Stepwise substitutions in a minibinder against a decarboxylase

The target is 2-oxo-4-hydroxy-4-carboxy-5-ureidoimidazoline decarboxylase from Planctomyces bekefii, and the binder is a 73-residue minibinder.

Target sequence: MDLERLNQADQATAESWFFHCLGVRQWAQSMTRRRPFANATSLIRDAEDMASKLPRDAWLAAFQEHPKIGDLQSLKKRFQSTAHLASHEQASVHAASEQVIAELAAGNAAYEDKFGFIFIICATGKSASEMLTSLKARLGNPRDQEMQTAWHEQLKITKLRLEKIGDV
Starting binder sequence: RKRRELLFKLKEDLVLFLMSQMDEDDIIEKASKTGIKRESFIKFLSRLESARENGGSSDELFDLIEEFVEEQQ

Modelled complex:
């Protein structure tokens, strides 16, 4: 986090940096207006406090800012085609990896079909298998509960991004 | 042998990144454990993200991943 650069940046630049942390325009604008920030702790606290007051329409706006590829099926097939070239000893490890990727691709499609937004998870410190386990569990949630869970995951991602704000 | 397995895991992680299952900082940290120079990986990641933003197909994005991983062997 480079607070000096953030505090001294022009309004458009600072707003762009905050919008990258959380894709909600009004939140990014409010954070930009709160400058100067004295320290990282107060910046994070203000960010979380303002985010906690956002309505659900703003949550959905933030979810829409996450990039996605248009064809998970093709991505799965490409990964599978390279994994089968492994040695015999490695084949069972690569087959397990292929299965996890295939299930994540199918699960992400089912998740978006069910809820109307993509599967949001903070992947820091998680394996592909752990992400799949979470996806399967969360597919069973009622939509209102899942929106809360997804928003909580979004806030974890936002905090990680805020910790690097102003860095070159 | 070990390098090939590390690079296979990185390919898996890059696929997860494209599926929005992994954040940029996490993929950079995982790549650091493969012996790839940080600057080379950051330049690659920037190209991959730019291609995705410009509407690159899954085939095009995976081609970039395969080309980069092959260059590391």
């Amino acid at each position: 986090m480079d607070l000096e650069r953030l505090n001294q940046a022009d309004q458009a630049t600072a707003e762009s940096w905050f919008f990258h942390c959380l894709g909600v325009r009004q939140w990014a604008q409010s954070m930009t207006r709160r400058r100067p920030f004295a320290n990282a702790t107060s910046l994070i606290r203000d960010a979380e406090d303002m985010a906690s007051k956002l309505p659900r329409d703003a949550w959905l706006a933030a979810f829409q800012e996450h990039p996605k590829i248009g064809d998970l099926q093709s991505l799965k097939k490409r990964f599978q085609s390279t994994a089968h070239l492994a040695s015999h000893e490695q084949a069972s490890v690569h087959a397990a990896s292929e299965q996890v990727i295939a299930e994540l691709a199918a699960g992400n499609a089912a998740y978006e079909d069910k809820f109307g937004f993509i599967f949001i998870i903070c992947a820091t410190g998680k394996s592909a298998s752990e992400m799949l386990t979470s996806l399967k569990a969360r597919l069973g949630n009622p939509r209102d509960q899942e929106m809360q869970t997804a928003w909580h995951e979004q806030l974890k991602i936002t905090k990680l991004r805020l910790e690097k704000i102003g860095d070159v | 042998r070990k390098r090939r397995e590390l690079l296979f895991k990185l390919k898996e992680d890059l696929v997860l990144f494209l599926m929005s299952q992994m954040d940029e900082d996490d993929i950079i940290e995982k790549a650091s454990k493969t012996g790839i120079k940080r600057e080379s990986f950051i330049k690659f990641l920037s190209r991959l993200e730019s291609a995705r933003e410009n509407g690159g197909s899954s085939d095009e994005l995976f081609d970039l991943i395969e080309e980069f991983v092959e260059e590391q062997q």

Every structure and every effect described here is computed, not measured: each effect rests on how a structure prediction model scores the interface.

The first variant carries a single substitution, Arg52→Leu, in the binder's third helix. It is thought to leave this binder about as able to bind the target, so the starting design remains the baseline. Arg52 lies against the target's Pro67 and Ile69, and Leu52 covers the same two residues, while the binder's Leu61 also comes to touch Ile69. Probably the position asks mainly for contact with a nonpolar patch, which either the long arginine chain or leucine can supply.

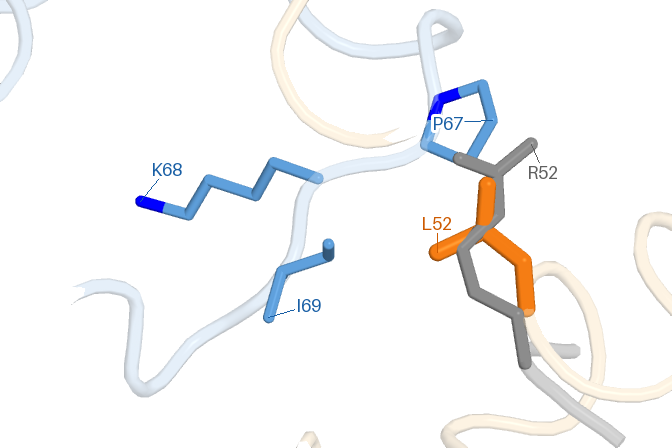
Close-up of Arg52→Leu, with the old side chain in gray, the new one in orange and the target's Pro67, Lys68 and Ile69 in blue. These views use one predicted model apiece and draw its polar contacts as dashes; some don't hold up in repeat predictions, and the text doesn't count them.

The next variant is Gln21→Asn, in the loop after the binder's first helix. Modelled in complex with the target, it is seemingly a stronger binder, and it becomes the baseline. Gln21 hydrogen-bonds to the target's Asn108 and lies against Phe119. Asn21 keeps the hydrogen bond but gives up the phenylalanine, and the binder's Asp26 gains contact with the target's Ala123. The shorter amide may simply fit this spot better, though the contacts alone do not account for the gain.

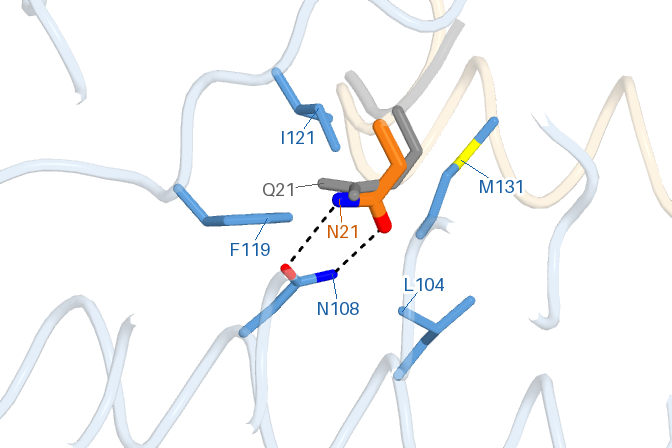
Close-up of Gln21→Asn, with the target's Leu104, Asn108, Phe119, Ile121 and Met131.

Next come three substitutions together, Arg1→Gln/Leu16→Pro/Glu66→Tyr. With the Asn21 design as the baseline, they are predicted to lower affinity for the target by a large margin, and the baseline stands. Arg1 and Glu66 sit at the edge of the interface, with only marginal contacts. Leu16 is more central: from the first helix it packs against the target's Ile101, Ala128 and Met131. The model can no longer place the variant reliably on the target. Proline disrupts helices, so Leu16→Pro is the likeliest cause, but the trio does not isolate it.

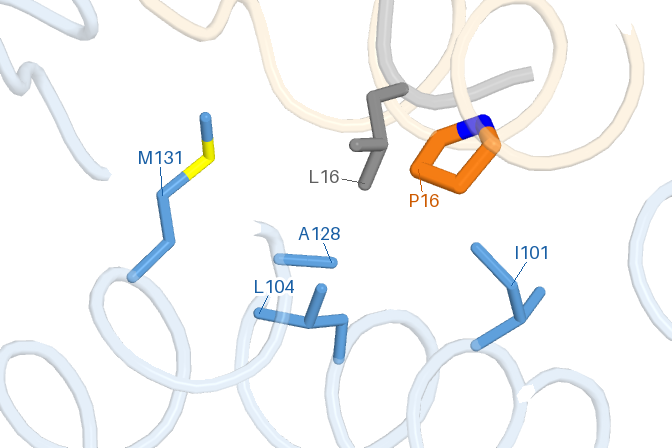
Close-up of Leu16→Pro, the variant laid onto the earlier design's pose, with the target's Ile101, Leu104, Ala128 and Met131.

The following variant is Met22→Leu/Arg52→Asn/Glu66→Arg. It is thought to leave this binder far less able to bind the target, and the baseline is unchanged. In the baseline, Met22 touches the target's Ala123, Arg52 rests on Pro67, and Glu66 sits loosely near Arg78 and Thr82. Again no trustworthy placement emerges, so there are no new contacts to compare. Arg66 would bring positive charge towards the target's Arg78, which may contribute, but so large a loss remains unexplained.

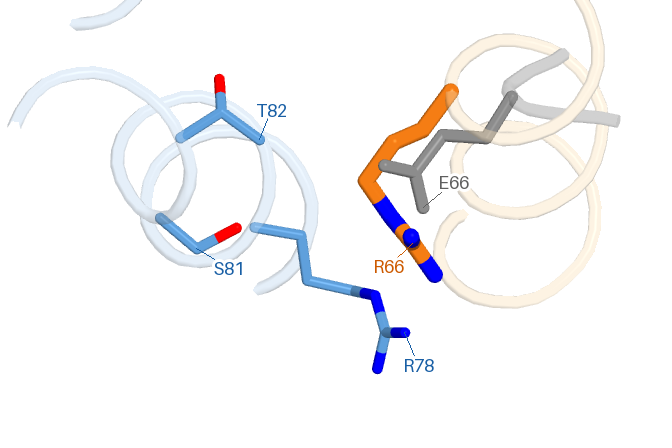
Close-up of Glu66→Arg, with the target's Arg78, Ser81 and Thr82.

Another trio follows: Lys30→Gln/Ser58→Ala/Phe62→Tyr. Modelled in complex with the target, this variant is seemingly a stronger binder, and all three substitutions are carried forward. Residue 30, in the second helix, has little to do with the target before or after. In the fourth helix, Ser58 hydrogen-bonds to the backbone of the target's Asp71; Ala58 loses that bond but still packs on Ser74 and Leu75. Tyr62 keeps the contacts of Phe62 with Arg78, Phe79 and Thr82, loses Leu75, and adds a hydrogen bond to Thr82. The tyrosine's hydroxyl may help by giving an aromatic ring a polar partner, but the gain belongs to the group.

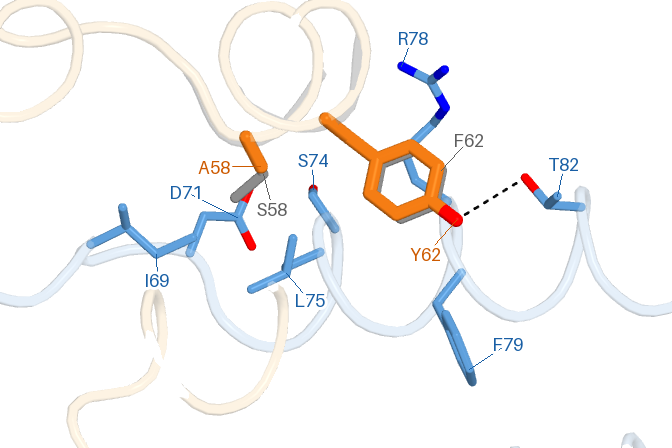
Close-up of Phe62→Tyr and Ser58→Ala, with the target's Ile69, Asp71, Ser74, Leu75, Arg78, Phe79 and Thr82.

At the start of the binder, the next variant combines Arg1→Ser/Arg4→Tyr/Glu5→Arg. With the improved design as the baseline, it is predicted to lower affinity for the target, and it is set aside. Ser1, like Arg1, makes no steady contact. Tyr4 gains packing and a hydrogen bond with the target's His94, where Arg4 only grazes Gln90. Arg5, however, loses both the hydrogen bond and the packing that Glu5 has with Gln90. Elsewhere, the binder's Phe8 and Glu12 lose Phe79, and Leu18 loses Leu75. The new tyrosine contacts apparently do not repay these losses.

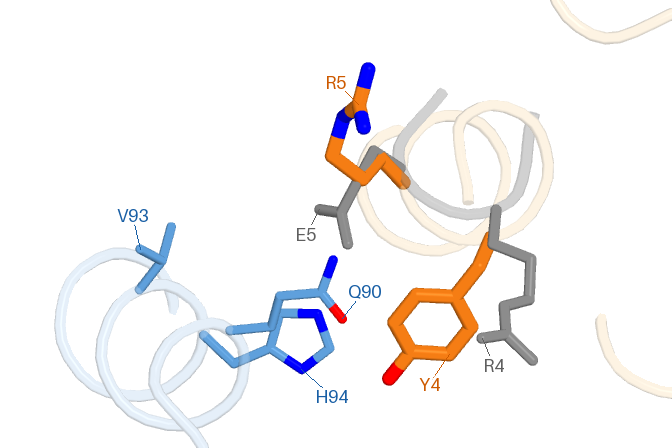
Close-up of Glu5→Arg and Arg4→Tyr, with the target's Gln90, Val93 and His94.

Glu5→Lys/Glu24→Asp/Asp63→Thr is tried on the same baseline. This variant is thought to leave the binder far less able to bind the target, so the baseline holds. Lys5 loses the contacts with the target's Gln90, and position 24 stays marginal, near His20. In the fourth helix, Asp63 forms a salt bridge with the target's Arg78 that Thr63 does not replace. The binder's Asp59 also loses its backbone hydrogen bond to Arg78. Threonine has no charge to offer an arginine, which probably matters here, though the three effects cannot be separated.

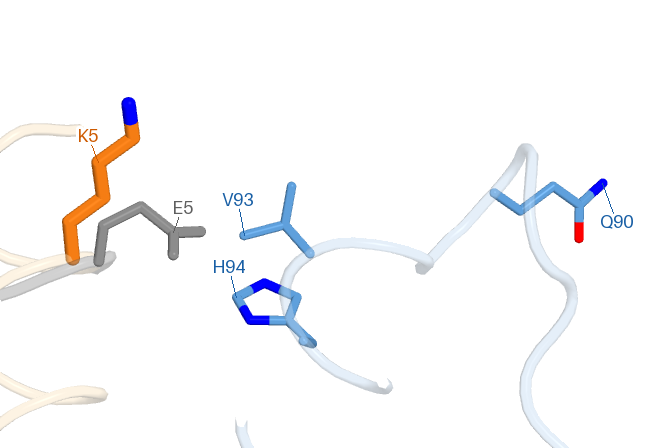
Close-up of Glu5→Lys, with the target's Gln90, Val93 and His94.

Arg4→Tyr is now tested by itself. Modelled in complex with the target, the variant is seemingly no different as a binder, and the baseline keeps Arg4. Tyr4 packs on the target's Gln90 and His94, a clear increase over the arginine's slight contact. Meanwhile the binder's Glu5 loses its packing on Gln90, and Tyr62 picks up Leu75. The gains and losses may roughly cancel.

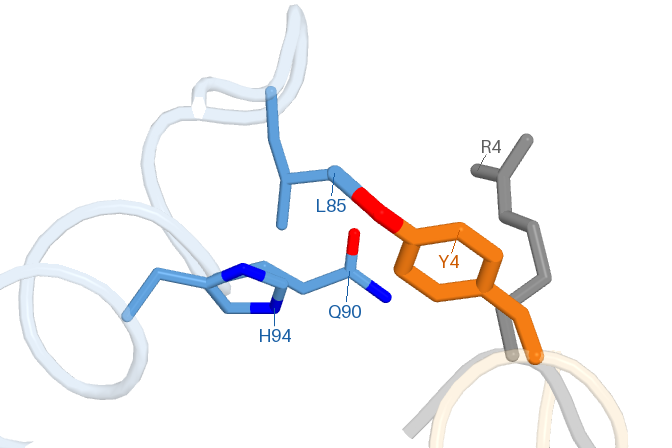
Close-up of Arg4→Tyr, with the target's Leu85, Gln90 and His94.

The same substitution returns with two others, in Arg4→Tyr/Phe8→Met/Asp59→Val. With the current best design as the baseline, the trio is predicted to raise affinity for the target, and all three substitutions join the baseline. Tyr4 now packs on the target's Gln90 and Val93. Met8 leaves Phe79 but keeps His94 and Ser97, adds Val93, and makes a backbone hydrogen bond to Ser97. Val59 gives up the salt bridge of Asp59 with Arg78, yet still packs on that residue and on Ser74. The binder's Lys11 gains a hydrogen bond to His94 and contact with Ile101. Flexible methionine may settle well on this mixed surface, but no single substitution can claim the gain.

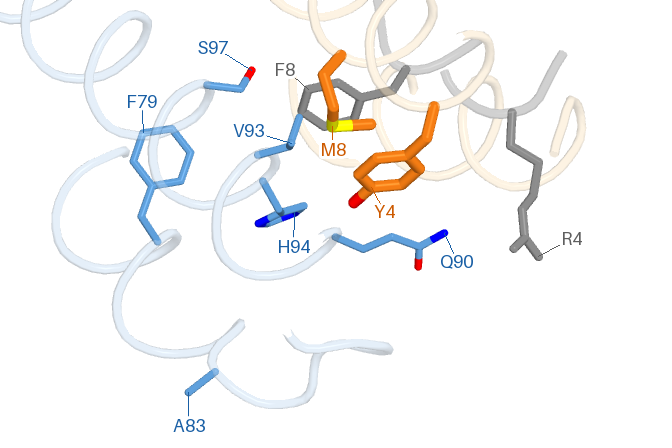
Close-up of Phe8→Met and Arg4→Tyr, with the target's Phe79, Ala83, Gln90, Val93, His94 and Ser97.

The next variant is Glu12→Tyr/Ser20→Trp/Asn21→Asp. It is thought to leave this binder less able to bind the target, and the baseline is retained. Glu12, in the first helix, hydrogen-bonds to the target's Ser97; Tyr12 instead bonds to His94 and Glu98. Trp20 loses the serine's hydrogen bond to the backbone of Pro67 and lands on Leu104, Phe119, Ile121 and Met131. Asp21 trades Asn108 for a hydrogen bond to His66 and a salt bridge with Arg161. The whole binder shifts on the target, perhaps because tryptophan is so much bulkier than serine. New contacts are plentiful, but they replace an arrangement that the model prefers.

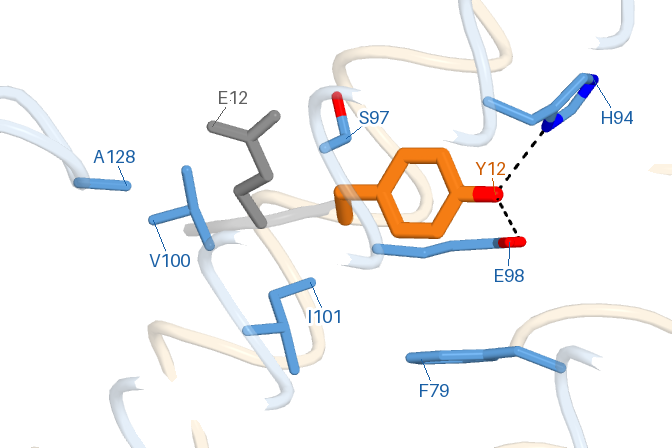
Close-up of Glu12→Tyr, with the target's Phe79, His94, Ser97, Glu98, Val100, Ile101 and Ala128.

Glu5→Arg/Asp23→Glu/Ile36→Val is a gentler set. Modelled in complex with the target, the variant is seemingly no different as a binder, and the baseline stays. Arg5 packs on the target's Val93 just as Glu5 does, and residue 36 makes no steady contact in either form. Glu23 keeps the salt bridge of Asp23 with Arg161 and also reaches Ile157. Charge is conserved at position 23, which likely explains why the change is tolerated.

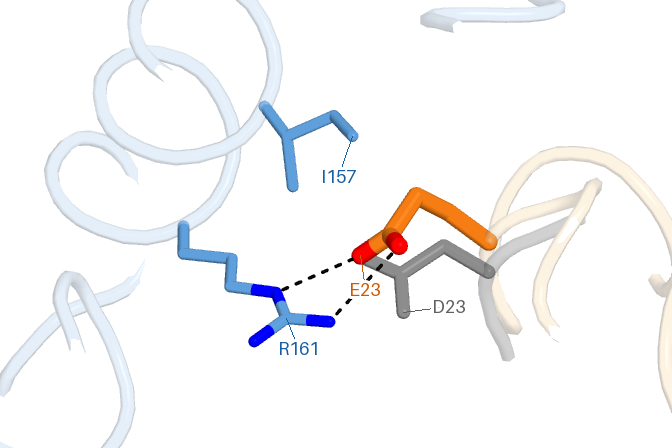
Close-up of Asp23→Glu, with the target's Ile157 and Arg161.

Val15→Thr is a single substitution in the middle of the first helix. Against the same baseline, it is predicted to lower affinity for the target, and Val15 stays. Both side chains pack on the target's Ile101, so the contacts themselves show no difference. The two are similar in size, but threonine carries a polar hydroxyl, probably a poor match for a nonpolar neighbor.

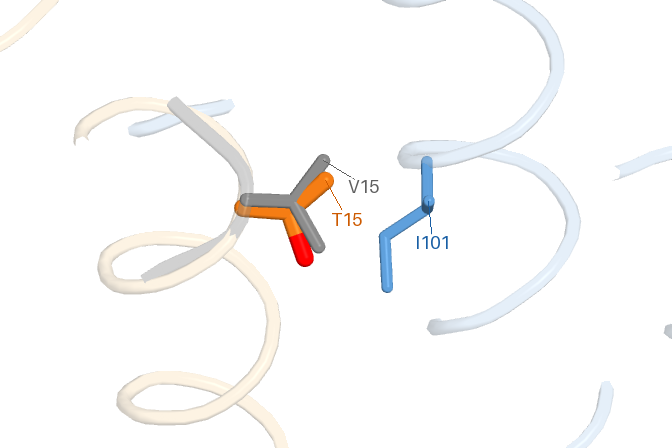
Close-up of Val15→Thr, with the target's Ile101.

Next is Leu18→Thr/Asn21→Asp/Glu66→Arg. This variant is thought to leave the binder less able to bind the target, and it is not carried forward. Thr18 makes only slight contact with the target's Ile69, on which Leu18 packs. Asp21 again gives up Asn108, this time for His66 and a salt bridge with Arg161. Glu66 lies near the target's Glu98, an unfavorable pairing of like charges, but Arg66 merely exchanges it for another beside Arg78. The smaller, more polar threonine probably costs some nonpolar contact, though its share of the loss is unknown.

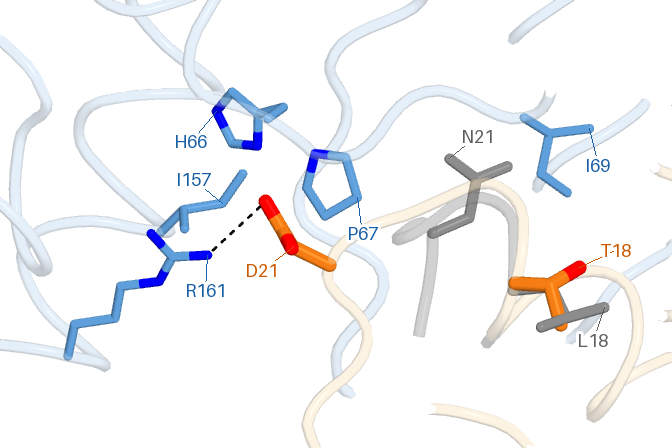
Close-up of Asn21→Asp and Leu18→Thr, the old binder laid onto the new pose, with the target's His66, Pro67, Ile69, Ile157 and Arg161.

Glu12→Lys revisits position 12 alone. Modelled in complex with the target, the variant is seemingly a much weaker binder, and Glu12 remains in the baseline. Lys12 still packs on the target's Ser97, Ile101 and Ala128, but loses Val100 and the hydrogen bond to Ser97. Two neighboring interactions vanish as well: the backbone hydrogen bond from the binder's Met8 to Ser97, and the one between its Tyr62 and Glu98. Reversing the charge here seemingly disturbs more than one side chain's contacts.

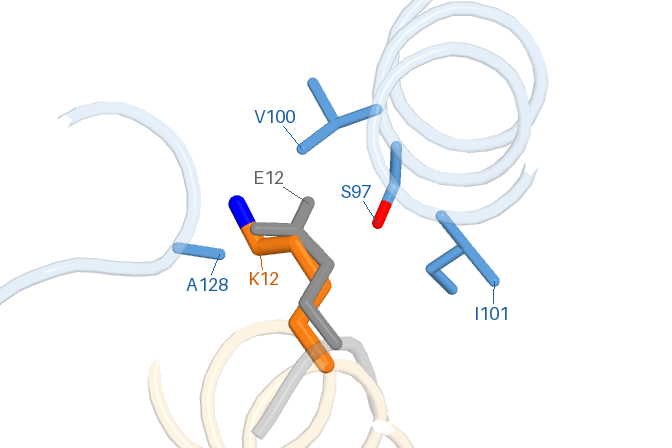
Close-up of Glu12→Lys, with the target's Ser97, Val100, Ile101 and Ala128.

The variant Glu5→Leu/Lys11→Met/Ala58→Gly follows. With the baseline as before, it is predicted to lower affinity for the target sharply, and the baseline persists. Glu5 packs on the target's Val93, Lys11 hydrogen-bonds to His94 and touches Ile101, and Ala58 packs on Leu72 and Leu75. None of this can be followed into the variant, whose placement is unreliable. Glycine loosens helices and methionine cannot replace lysine's charge; either may contribute, but the contacts do not decide between them.

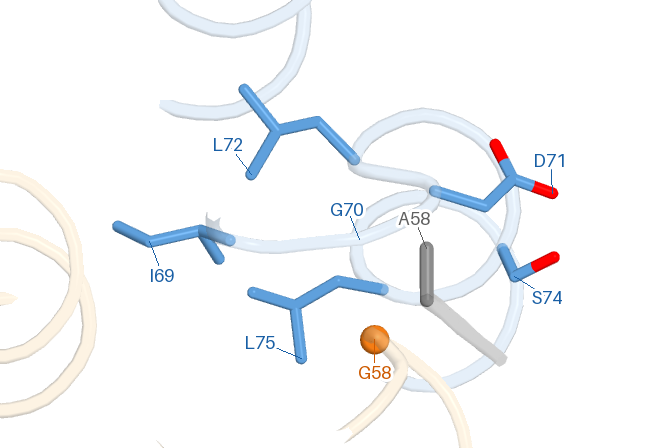
Close-up of Ala58→Gly, with the target's Ile69, Gly70, Asp71, Leu72, Ser74 and Leu75.

Val15→Met/Leu16→Ile/Asp25→Trp comes next. It is thought to leave this binder about as able to bind the target, so the baseline does not change. Met15 still packs on the target's Ile101, and Ile16 holds the same three residues as Leu16: Leu104, Ala128 and Met131. Trp25, in the second helix, adds Thr124 and Leu160 to the contact Asp25 has with Lys164. The first two substitutions exchange one nonpolar side chain for another, which probably explains their tolerance; the tryptophan's extra contacts bring no evident benefit.

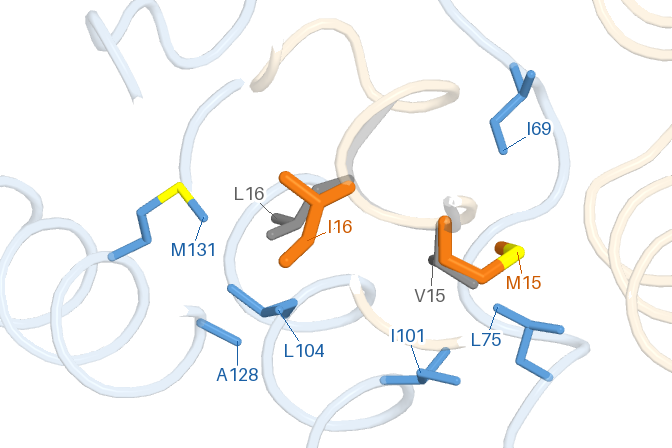
Close-up of Leu16→Ile and Val15→Met, with the target's Ile69, Leu75, Ile101, Leu104, Ala128 and Met131.

Glu5→Asn tests position 5 alone. Modelled in complex with the target, this variant is seemingly no different as a binder, and Glu5 is kept. Asn5 only grazes the target's Val93, on which Glu5 packs. That contact is apparently worth little, perhaps because a charged side chain gains little from a nonpolar valine.

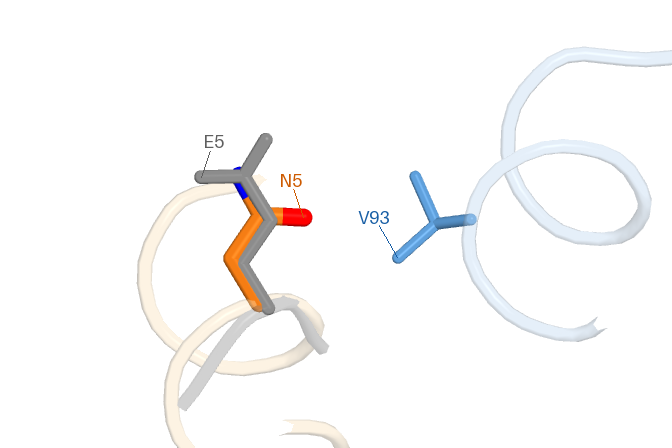
Close-up of Glu5→Asn, with the target's Val93.

Asp23→Glu is likewise tried alone. Against the baseline, it is predicted to keep affinity for the target about level, and Asp23 stays. As before, Glu23 holds the salt bridge with the target's Arg161 and adds contact with Ile157, while the binder's Asp26 gains a hydrogen bond to the backbone of Thr124. The acid's charge seems to matter more than its length.

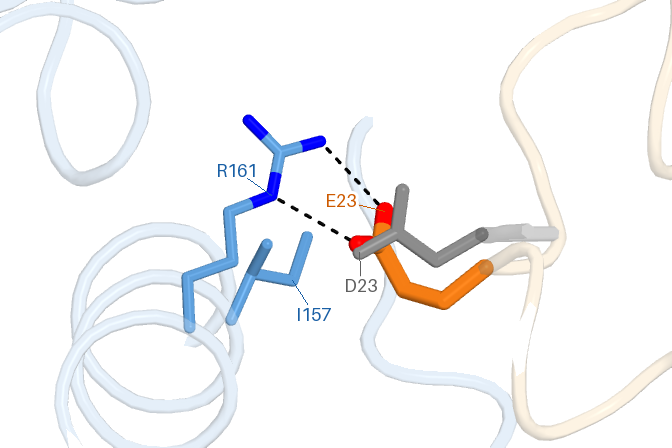
Close-up of Asp23→Glu, with the target's Ile157 and Arg161.

The overall best is therefore the Arg4→Tyr/Phe8→Met/Asp59→Val variant, which also carries Gln21→Asn and Lys30→Gln/Ser58→Ala/Phe62→Tyr. It is predicted to bind far better than the starting design.

Best binder sequence: RKRYELLMKLKEDLVLFLMSNMDEDDIIEQASKTGIKRESFIKFLSRLESARENGGSAVELYDLIEEFVEEQQ

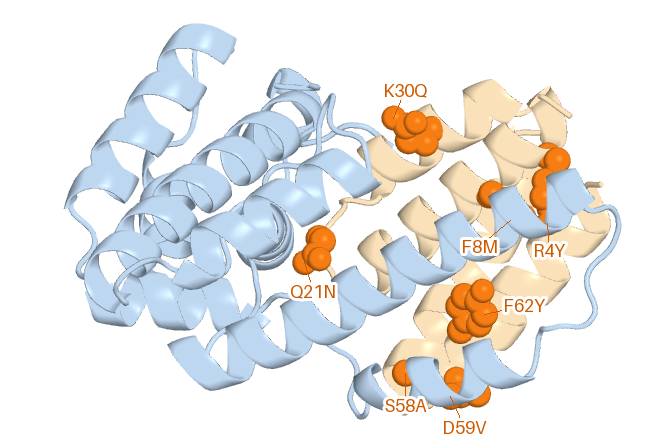
The whole complex, target in pale blue and binder in pale orange, with the side chains that differ from the start as orange spheres.

The predictions favor a binder whose first helix presents a nonpolar face to the target's Ile101, Leu104, Ala128 and Met131. Position 15 suits valine, and methionine is tolerated within a group, whereas threonine alone is worse. Position 16 accepts leucine or isoleucine; proline appears only in a failed trio. Within this greasy stretch, position 12 needs glutamate, bonded to Ser97: lysine alone is much worse, and tyrosine is part of a weaker group.

Charged and polar partners matter around the rim. An acid at position 23, aspartate or glutamate, pairs with Arg161. Aspartate at 63 pairs with Arg78, and its one replacement, threonine, belongs to a much weaker trio. Asparagine at 21 is favored over glutamine, while aspartate there occurs only in weaker groups.

In the fourth helix, alanine at 58, valine at 59 and tyrosine at 62 accompany gains, as do tyrosine at 4 and methionine at 8 in the first, but always in groups; tyrosine at 4 alone changes little. Position 52 needs only to cover Pro67 and Ile69, and position 5 is undemanding, since asparagine does as well as glutamate.

What to avoid, on these predictions, is a helix breaker in a buried helix, a polar side chain facing Ile101, or a reversed charge beside Ser97. Extra contacts alone are no guide: several variants gain them without any predicted improvement.